A minibinder against a Microviridae peptidase M15A domain

The binder covered a largely helical surface of the target, rich in aromatic side chains and bordered by loops. The target was the C-terminal domain-containing peptidase M15A protein of an unclassified Microviridae phage, and the binder was a 67-residue chain with three helices.

Target sequence: MEKYNHIKYFKPYEFLYSQTAKVRGIDNCPTDWLIYSNLFYLAYMLDHLRNVYGRPLAITSGYRCPILNKAIGGVRNSRHLYGLAVDIRCLHNTDYEKIYQIIGKYARFIKYYSDKHYIHVDFTREMLVSFYHYNIPAYEK

Starting binder: MSEAEELADFFKDFLEEALGKDASEITEEEVNKFVSGLPGLESSLRSEIHREILELLKEEKEEEEEE

The two are predicted to dock like this:
């Protein structure tokens, strides 16, 4: 019997996986229900991106616990700490342009780091929840 | 499907990862301990998610027994 799951392309563990955490023995697990819920809405947004983009997307960084964020050299108030940001592998600018056209209007901040081959995108919780309920672009804040 | 049901299904997968167990092997006590140990969210939504997780695990056990 199939479960009712609207998120088809991303398993929850993809947002917690980190090679750095594995190598260093860091338990990268959220300790707050709010973060878990943020990850759900983030996954819902990424599923939309994957469906429209039509090609696989690799998450290189999702949730980061404080110890992991420090180990990676992330900024102190990174949205990765709250399950509101994701880094997506992106080798080519033309692929970034396609991804930007799909999700740029829903994002708080999006940037392509071409020298490191990833896109950073982040949101507020309000933006993600609004997309889940209404499928509307984030309002400018 | 309700927002609580969708959240519960998503959390079930996190719970499996956190415990290193398949859903059919997770006990109600383990769910209660995990859910009660985390702050956040409104209490009514947490209660709904908690209930839905237990229902999903019950369904998984029933499906396994039928096979």
């Amino acid at each position: 019997m199939e479960k009712y799951n609207h998120i088809k392309y991303f398993k929850p563990y993809e947002f917690l996986y980190s090679q750095t955490a594995k190598v260093r023995g860091i338990d990268n697990c959220p300790t707050d229900w709010l973060i878990y819920s943020n990850l759900f809405y983030l996954a819902y947004m990424l599923d939309h991106l994957r469906n429209v983009y039509g090609r696989p997307l690799a998450i290189t960084s999702g949730y980061r616990c404080p110890i992991l964020n420090k180990a990676i050299g992330g900024v102190r108030n990174s949205r990765h700490l709250y399950g509101l940001a994701v880094d997506i592998r992106c080798l080519h600018n033309t692929d970034y342009e396609k991804i930007y056209q799909i999700i740029g209007k829903y994002a708080r901040f999006i940037k392509y780091y071409s020298d490191k081959h990833y896109i950073h995108v982040d949101f507020t919780r309000e933006m993600l929840v609004s997309f889940y309920h209404y499928n509307i672009p984030a309002y400018e804040k | 499907m309700s927002e609580a049901e969708e959240l519960a299904d998503f959390f079930k997968d996190f719970l499996e990862e956190a415990l290193g167990k398949d859903a059919s092997e997770i006990t109600e006590e383990e769910v209660n301990k995990f859910v009660s140990g985390l702050p956040g969210l409104e209490s009514s939504l947490r209660s709904e998610i908690h209930r839905e997780i237990l229902e999903l695990l019950k369904e998984e056990k029933e499906e396994e027994e039928e096979e």

All structures and outcomes here were computed predictions, and none was measured in a laboratory. Every edit was made in the binder, and each variant was compared with the template, the best design up to that point.

1. The first variant was p.Glu3Met + p.Glu6Lys + p.Leu56Arg. In helix 1, Glu3 had hydrogen-bonded to target Tyr41 and touched Tyr132, while Glu6 had hydrogen-bonded to target His6 and Tyr132 and lain against Phe40. Leu56, in helix 3, had no lasting contact. Predicted binding was greatly reduced, and the edits were dropped. The binder could no longer be placed reliably. Removing the glutamates' hydrogen bonds may have contributed, but no single edit could be blamed.

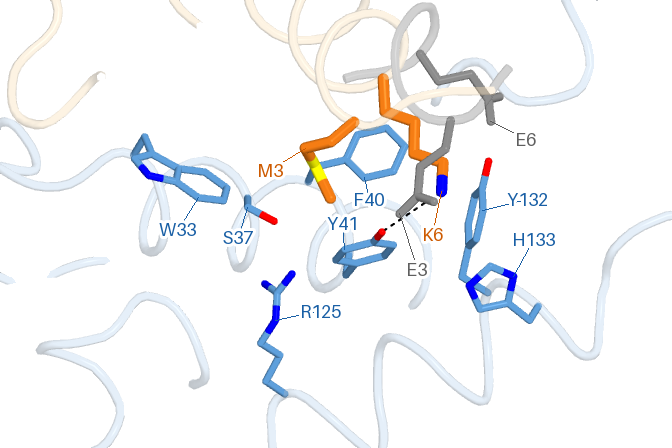
Edits p.Glu6Lys and p.Glu3Met near target Phe40, Tyr41 and Tyr132, with old side chains in gray, new ones in orange and target residues in blue. These views use one predicted model apiece and draw its polar contacts as dashes; some don't hold up in repeat predictions, and the text doesn't count them.

2. The edit p.Glu3Arg reversed the charge of the residue bonded to target Tyr41. The modelled interaction became far weaker, and the starting design remained the template. Again no dependable placement emerged. Arginine's side chain cannot accept a hydrogen bond as a carboxylate does, and it may also have been repelled by nearby target Arg125.

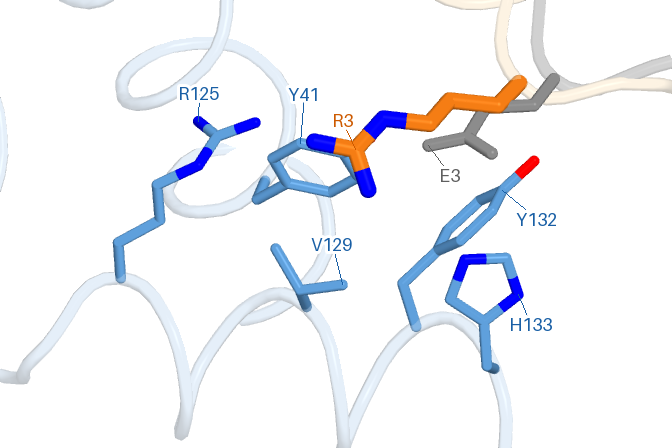
Edit p.Glu3Arg, laid onto the earlier design's pose, near target Tyr41, Arg125, Tyr132 and His133.

3. The edit p.Pro39Lys altered the loop after helix 2, where proline touched target Asp32 and made a backbone-to-backbone hydrogen bond with Trp33. Predicted binding was essentially unchanged, and the edit was not kept. Lysine preserved both interactions, probably because a backbone bond depends little on the side chain.

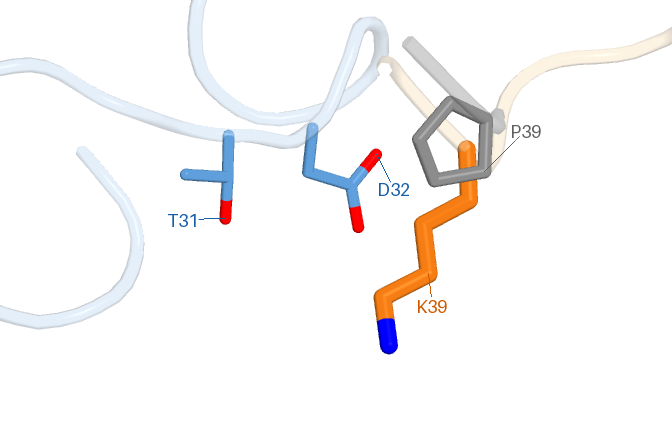
Edit p.Pro39Lys beside target Thr31 and Asp32.

4. In p.Glu6Ile, a branched hydrocarbon replaced the glutamate that touched target His6, Phe40 and Tyr132. This variant was far superior by the score and became the template. Ile6 contacted only target Phe40, giving up the hydrogen bonds. A nonpolar neighbor probably suited that ring better than a carboxylate, which is costly to strip of water.

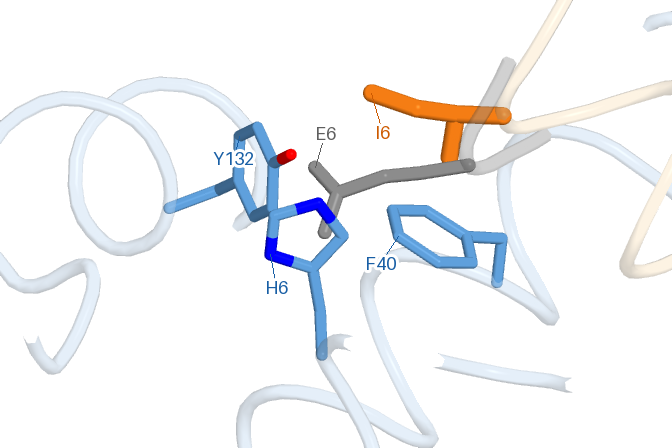
Edit p.Glu6Ile among target His6, Phe40 and Tyr132.

5. The variant p.Ile6Leu + p.Phe14Ile + p.Glu17Tyr changed helix 1 along its length. Ile6 had rested on target Phe40, Phe14 on target Pro12, Tyr13, Leu16 and Tyr36, and Glu17 on target Tyr13. The modelled interaction grew stronger, and all three edits were carried forward. Leu6 added target Asn5 and Tyr132, Ile14 kept its predecessor's partners except Tyr13, and binder Tyr17 spanned target Tyr13 and Leu16. Broader nonpolar coverage was a plausible cause, although the contributions were not separated.

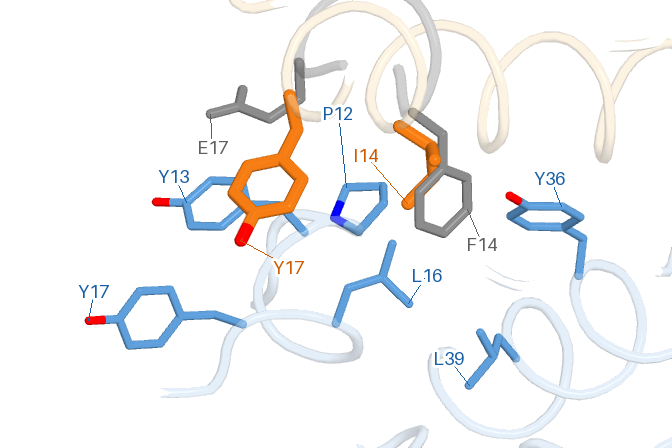
Edits p.Phe14Ile and p.Glu17Tyr near target Pro12, Tyr13, Leu16 and Tyr36.

6. The edit p.Leu7Gln put an amide in helix 1 where leucine had met target Ser37 and Phe40. Predicted binding fell sharply, so leucine stayed. Gln7 retained only target Phe40, and binder Leu41 lost contact with target Leu34 and Ser37. The likely cost was a polar group lodged in a hydrophobic patch without a hydrogen-bond partner.

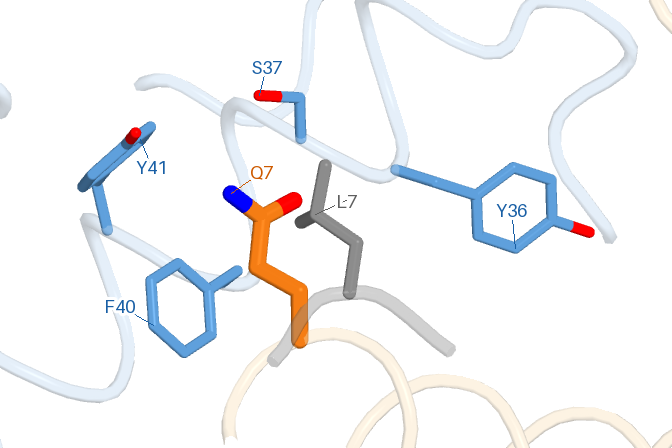
Edit p.Leu7Gln near target Tyr36, Ser37, Phe40 and Tyr41.

7. With p.Tyr17His, a smaller ring replaced the binder tyrosine lying across target Tyr13 and Leu16. The score hardly moved, and the template stood. His17 touched only target Tyr13, while binder Asp13 gained a hydrogen bond to that residue's backbone. Either the changes offset each other or the leucine contact mattered little.

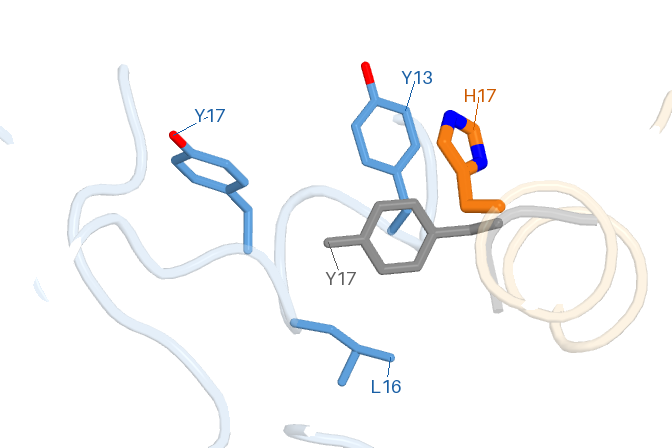
Edit p.Tyr17His beside target Tyr13, Leu16 and Tyr17.

8. The edit p.Pro39Lys was made again, now with helix 1 altered; proline still touched target Asp32 and bonded to the Trp33 backbone. It was predicted to boost binding and entered the template. Lys39 left target Asp32 but formed backbone hydrogen bonds with both Thr31 and Trp33, and binder Leu7 reached target Trp33. Unlike proline, lysine has a backbone NH to donate, which may have helped. The neutral result in variant 3 suggested that the benefit depended on the surrounding sequence.

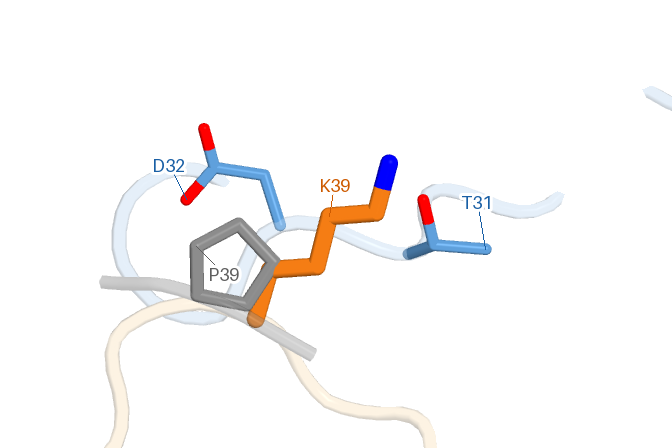
Edit p.Pro39Lys next to target Thr31 and Asp32.

9. In the same loop, p.Leu41Met replaced a leucine that leaned on target Trp33. Predicted binding stayed about level, and the edit was set aside. Methionine made the same contact, suggesting that either nonpolar side chain could serve against the indole ring.

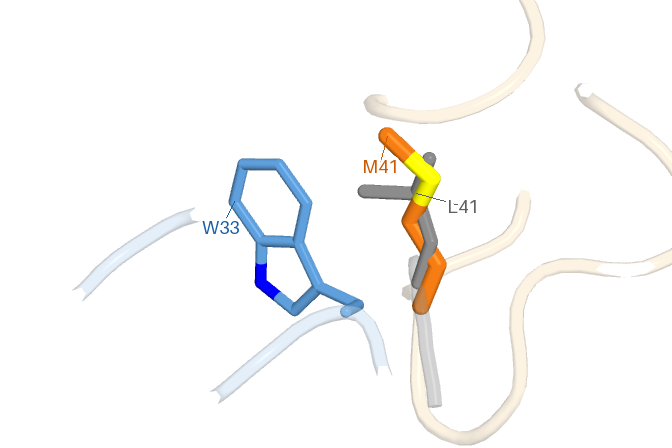
Edit p.Leu41Met against target Trp33.

10. The next variant was p.Asp9Leu + p.Ala18Lys + p.Leu41Met. In helix 1, Asp9 had grazed target Lys3 and His6, and Ala18 had just reached target Cys29; Leu41 lay on target Trp33. The variant was superior by the score and became the template. Lys18 formed a salt bridge with target Asp27 and rested against Cys29, Leu9 made no persistent contact, and Met41 stayed on target Trp33. Since p.Leu41Met alone had been neutral, the salt bridge was an attractive explanation, but it was never tested in isolation.

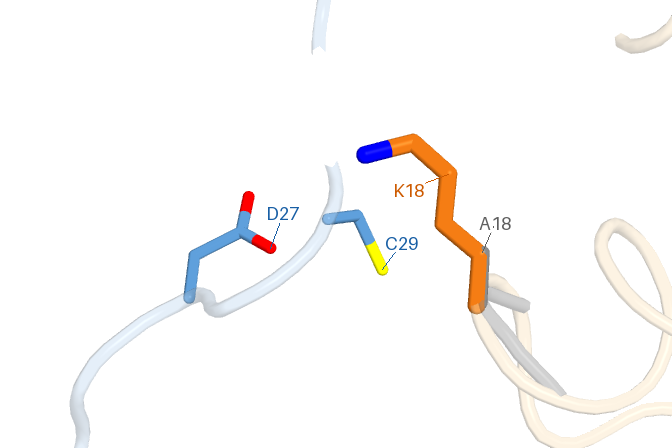
Edit p.Ala18Lys near target Asp27 and Cys29.

11. The variant p.Leu7Gln + p.Gly37Ser + p.Lys61Arg touched all three helices. Leu7 had contacted target Trp33 and Phe40, Gly37 had skimmed target Thr31, and Lys61 had no regular partner. The modelled interaction weakened, and none of the edits was retained. Gln7 lost target Trp33, while Ser37 remained marginal and Arg61 unengaged. Given variant 6, glutamine was the most likely cause.

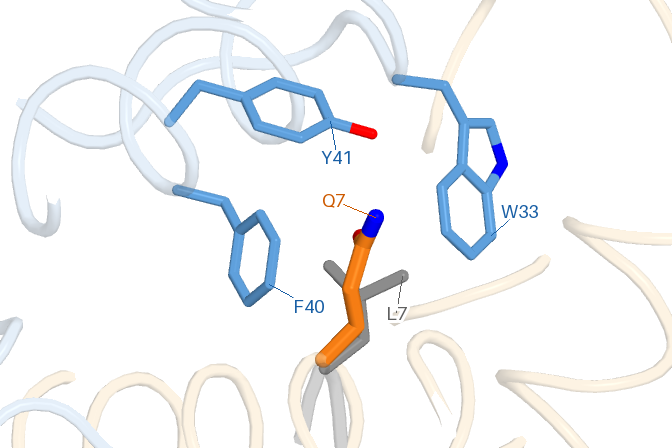
Edit p.Leu7Gln near target Trp33, Phe40 and Tyr41.

12. The edit p.Asp22Lys reversed a charge in the loop after helix 1, where aspartate made no sustained target contact. Predicted binding was much the same, leaving the template in place. Lysine found no partner either, so the site was probably too remote for its charge to matter.

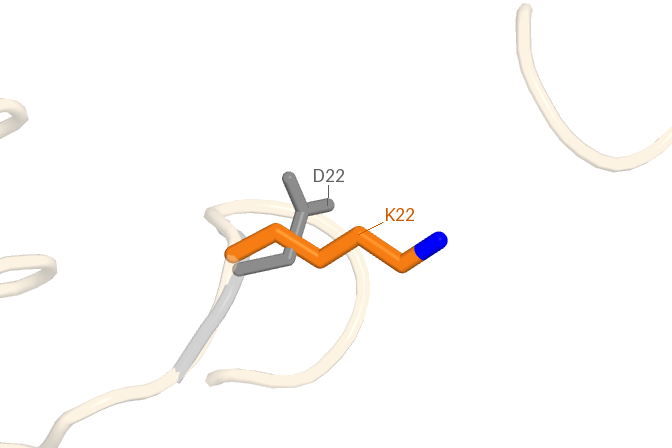
Edit p.Asp22Lys, with no target residue close enough to be drawn.

13. In p.Leu7Gln + p.Leu56Phe + p.Glu67Gln, the leucine touching target Trp33 and Phe40 was changed along with a helix 3 residue and the C-terminal one, both clear of the target. The result was far inferior by the score and was discarded. Gln7 again kept only target Phe40, and the other new residues stayed out of contact. The pattern pointed to position 7, though effects of the other edits could not be excluded.

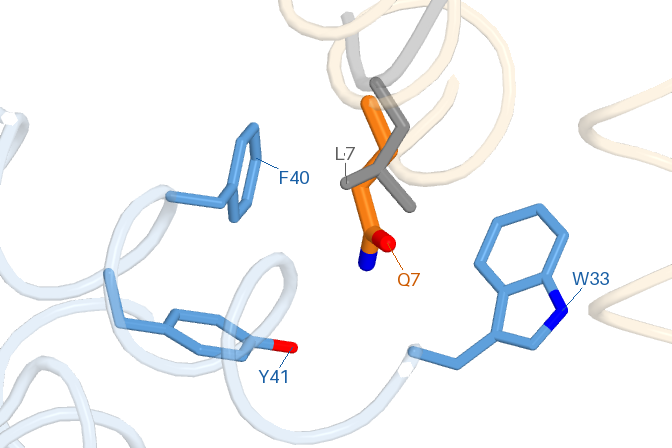
Edit p.Leu7Gln with target Trp33, Phe40 and Tyr41.

14. The edit p.Ile53Met exchanged nonpolar residues at a helix 3 position lacking stable target contact. It made no clear difference to predicted binding and was not adopted. Met53 likewise stayed off the target, and although binder Phe34 lost contact with target Tyr36, no penalty was evident.

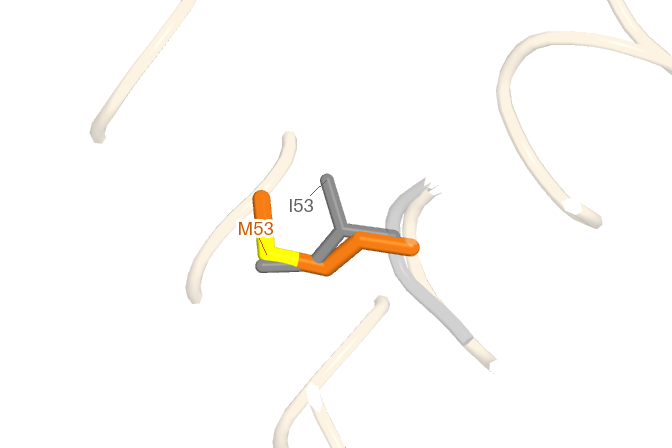
Edit p.Ile53Met, with no target residue near enough to appear.

15. The edit p.Gly37Ser was made alone, at the helix 2 glycine that brushed target Thr31. The modelled interaction held steady, and glycine remained. Serine made the same faint contact, which supported the view that it had not caused the decline in variant 11.

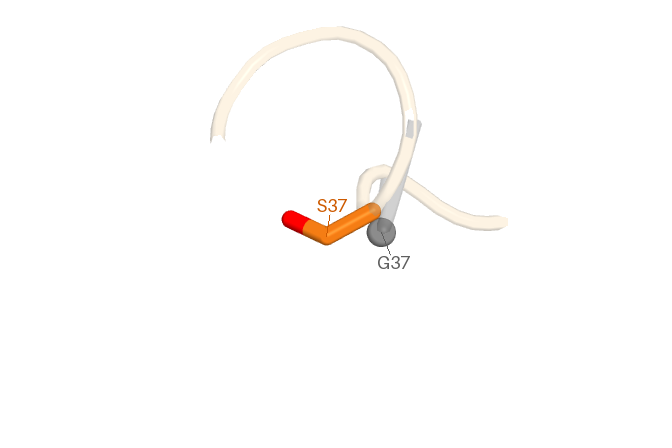
Edit p.Gly37Ser, with no target residue within drawing range.

16. The edit p.Leu38Ala shortened a loop residue that bore on target Tyr36. It was predicted to diminish binding greatly and was rejected. Ala38 touched target Trp33 instead, while binder Leu7 lost Trp33 and binder Asp13 lost its bond to the target Tyr13 backbone. A methyl group probably could not fill the space beside the tyrosine, allowing the binder to shift.

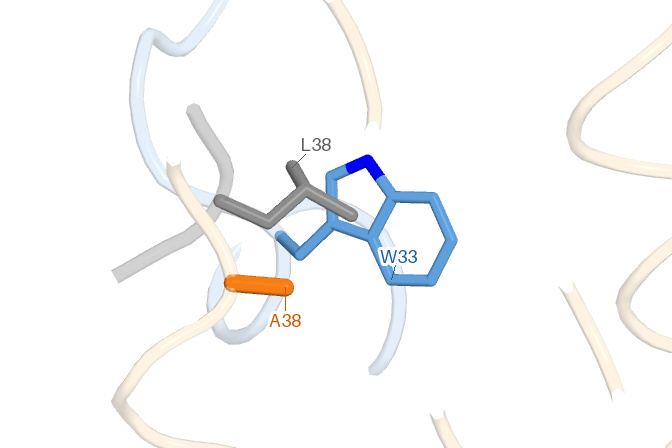
Edit p.Leu38Ala near target Trp33, with the old binder laid onto the new pose.

The best design overall was variant 10, carrying p.Glu6Leu + p.Asp9Leu + p.Phe14Ile + p.Glu17Tyr + p.Ala18Lys + p.Pro39Lys + p.Leu41Met. Its predicted binding was greatly improved over the start, and its interface was modelled with confidence.

Final binder: MSEAELLALFFKDILEYKLGKDASEITEEEVNKFVSGLKGMESSLRSEIHREILELLKEEKEEEEEE

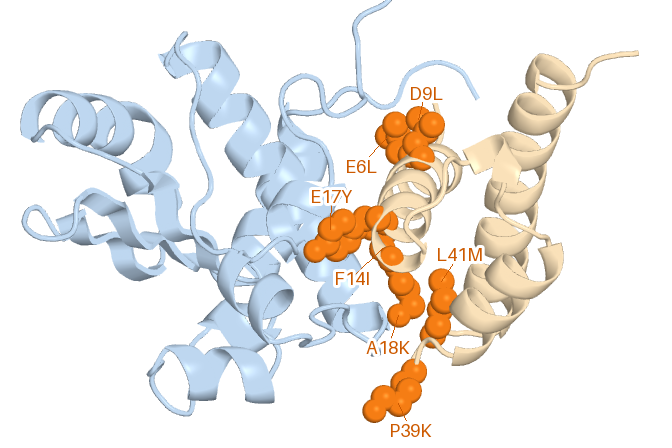
The whole final complex, with the target pale blue, the binder pale orange and side chains differing from the start as orange spheres.

The predictions favored a nonpolar binder face over target Trp33, Tyr36 and Phe40. The clearest preferences were for an aliphatic residue at binder position 6 and leucine at 7 and 38. Binder Phe10, Phe11 and Ile14 extended this face toward target Pro12 and Leu16, although their individual worth was untested. Position 17 accepted tyrosine or histidine, and position 41 leucine or methionine.

Around that face, the predictions favored glutamate at binder position 3, bonded to target Tyr41 and His133, and, in the improved template, lysine at 39, pairing its backbone with target Thr31 and Trp33. Lys18 opposite target Asp27 was a more tentative asset. The choices to avoid were arginine at binder position 3, glutamine at 7 and alanine at 38, while single edits at 22, 37 and 53 offered no predicted gain.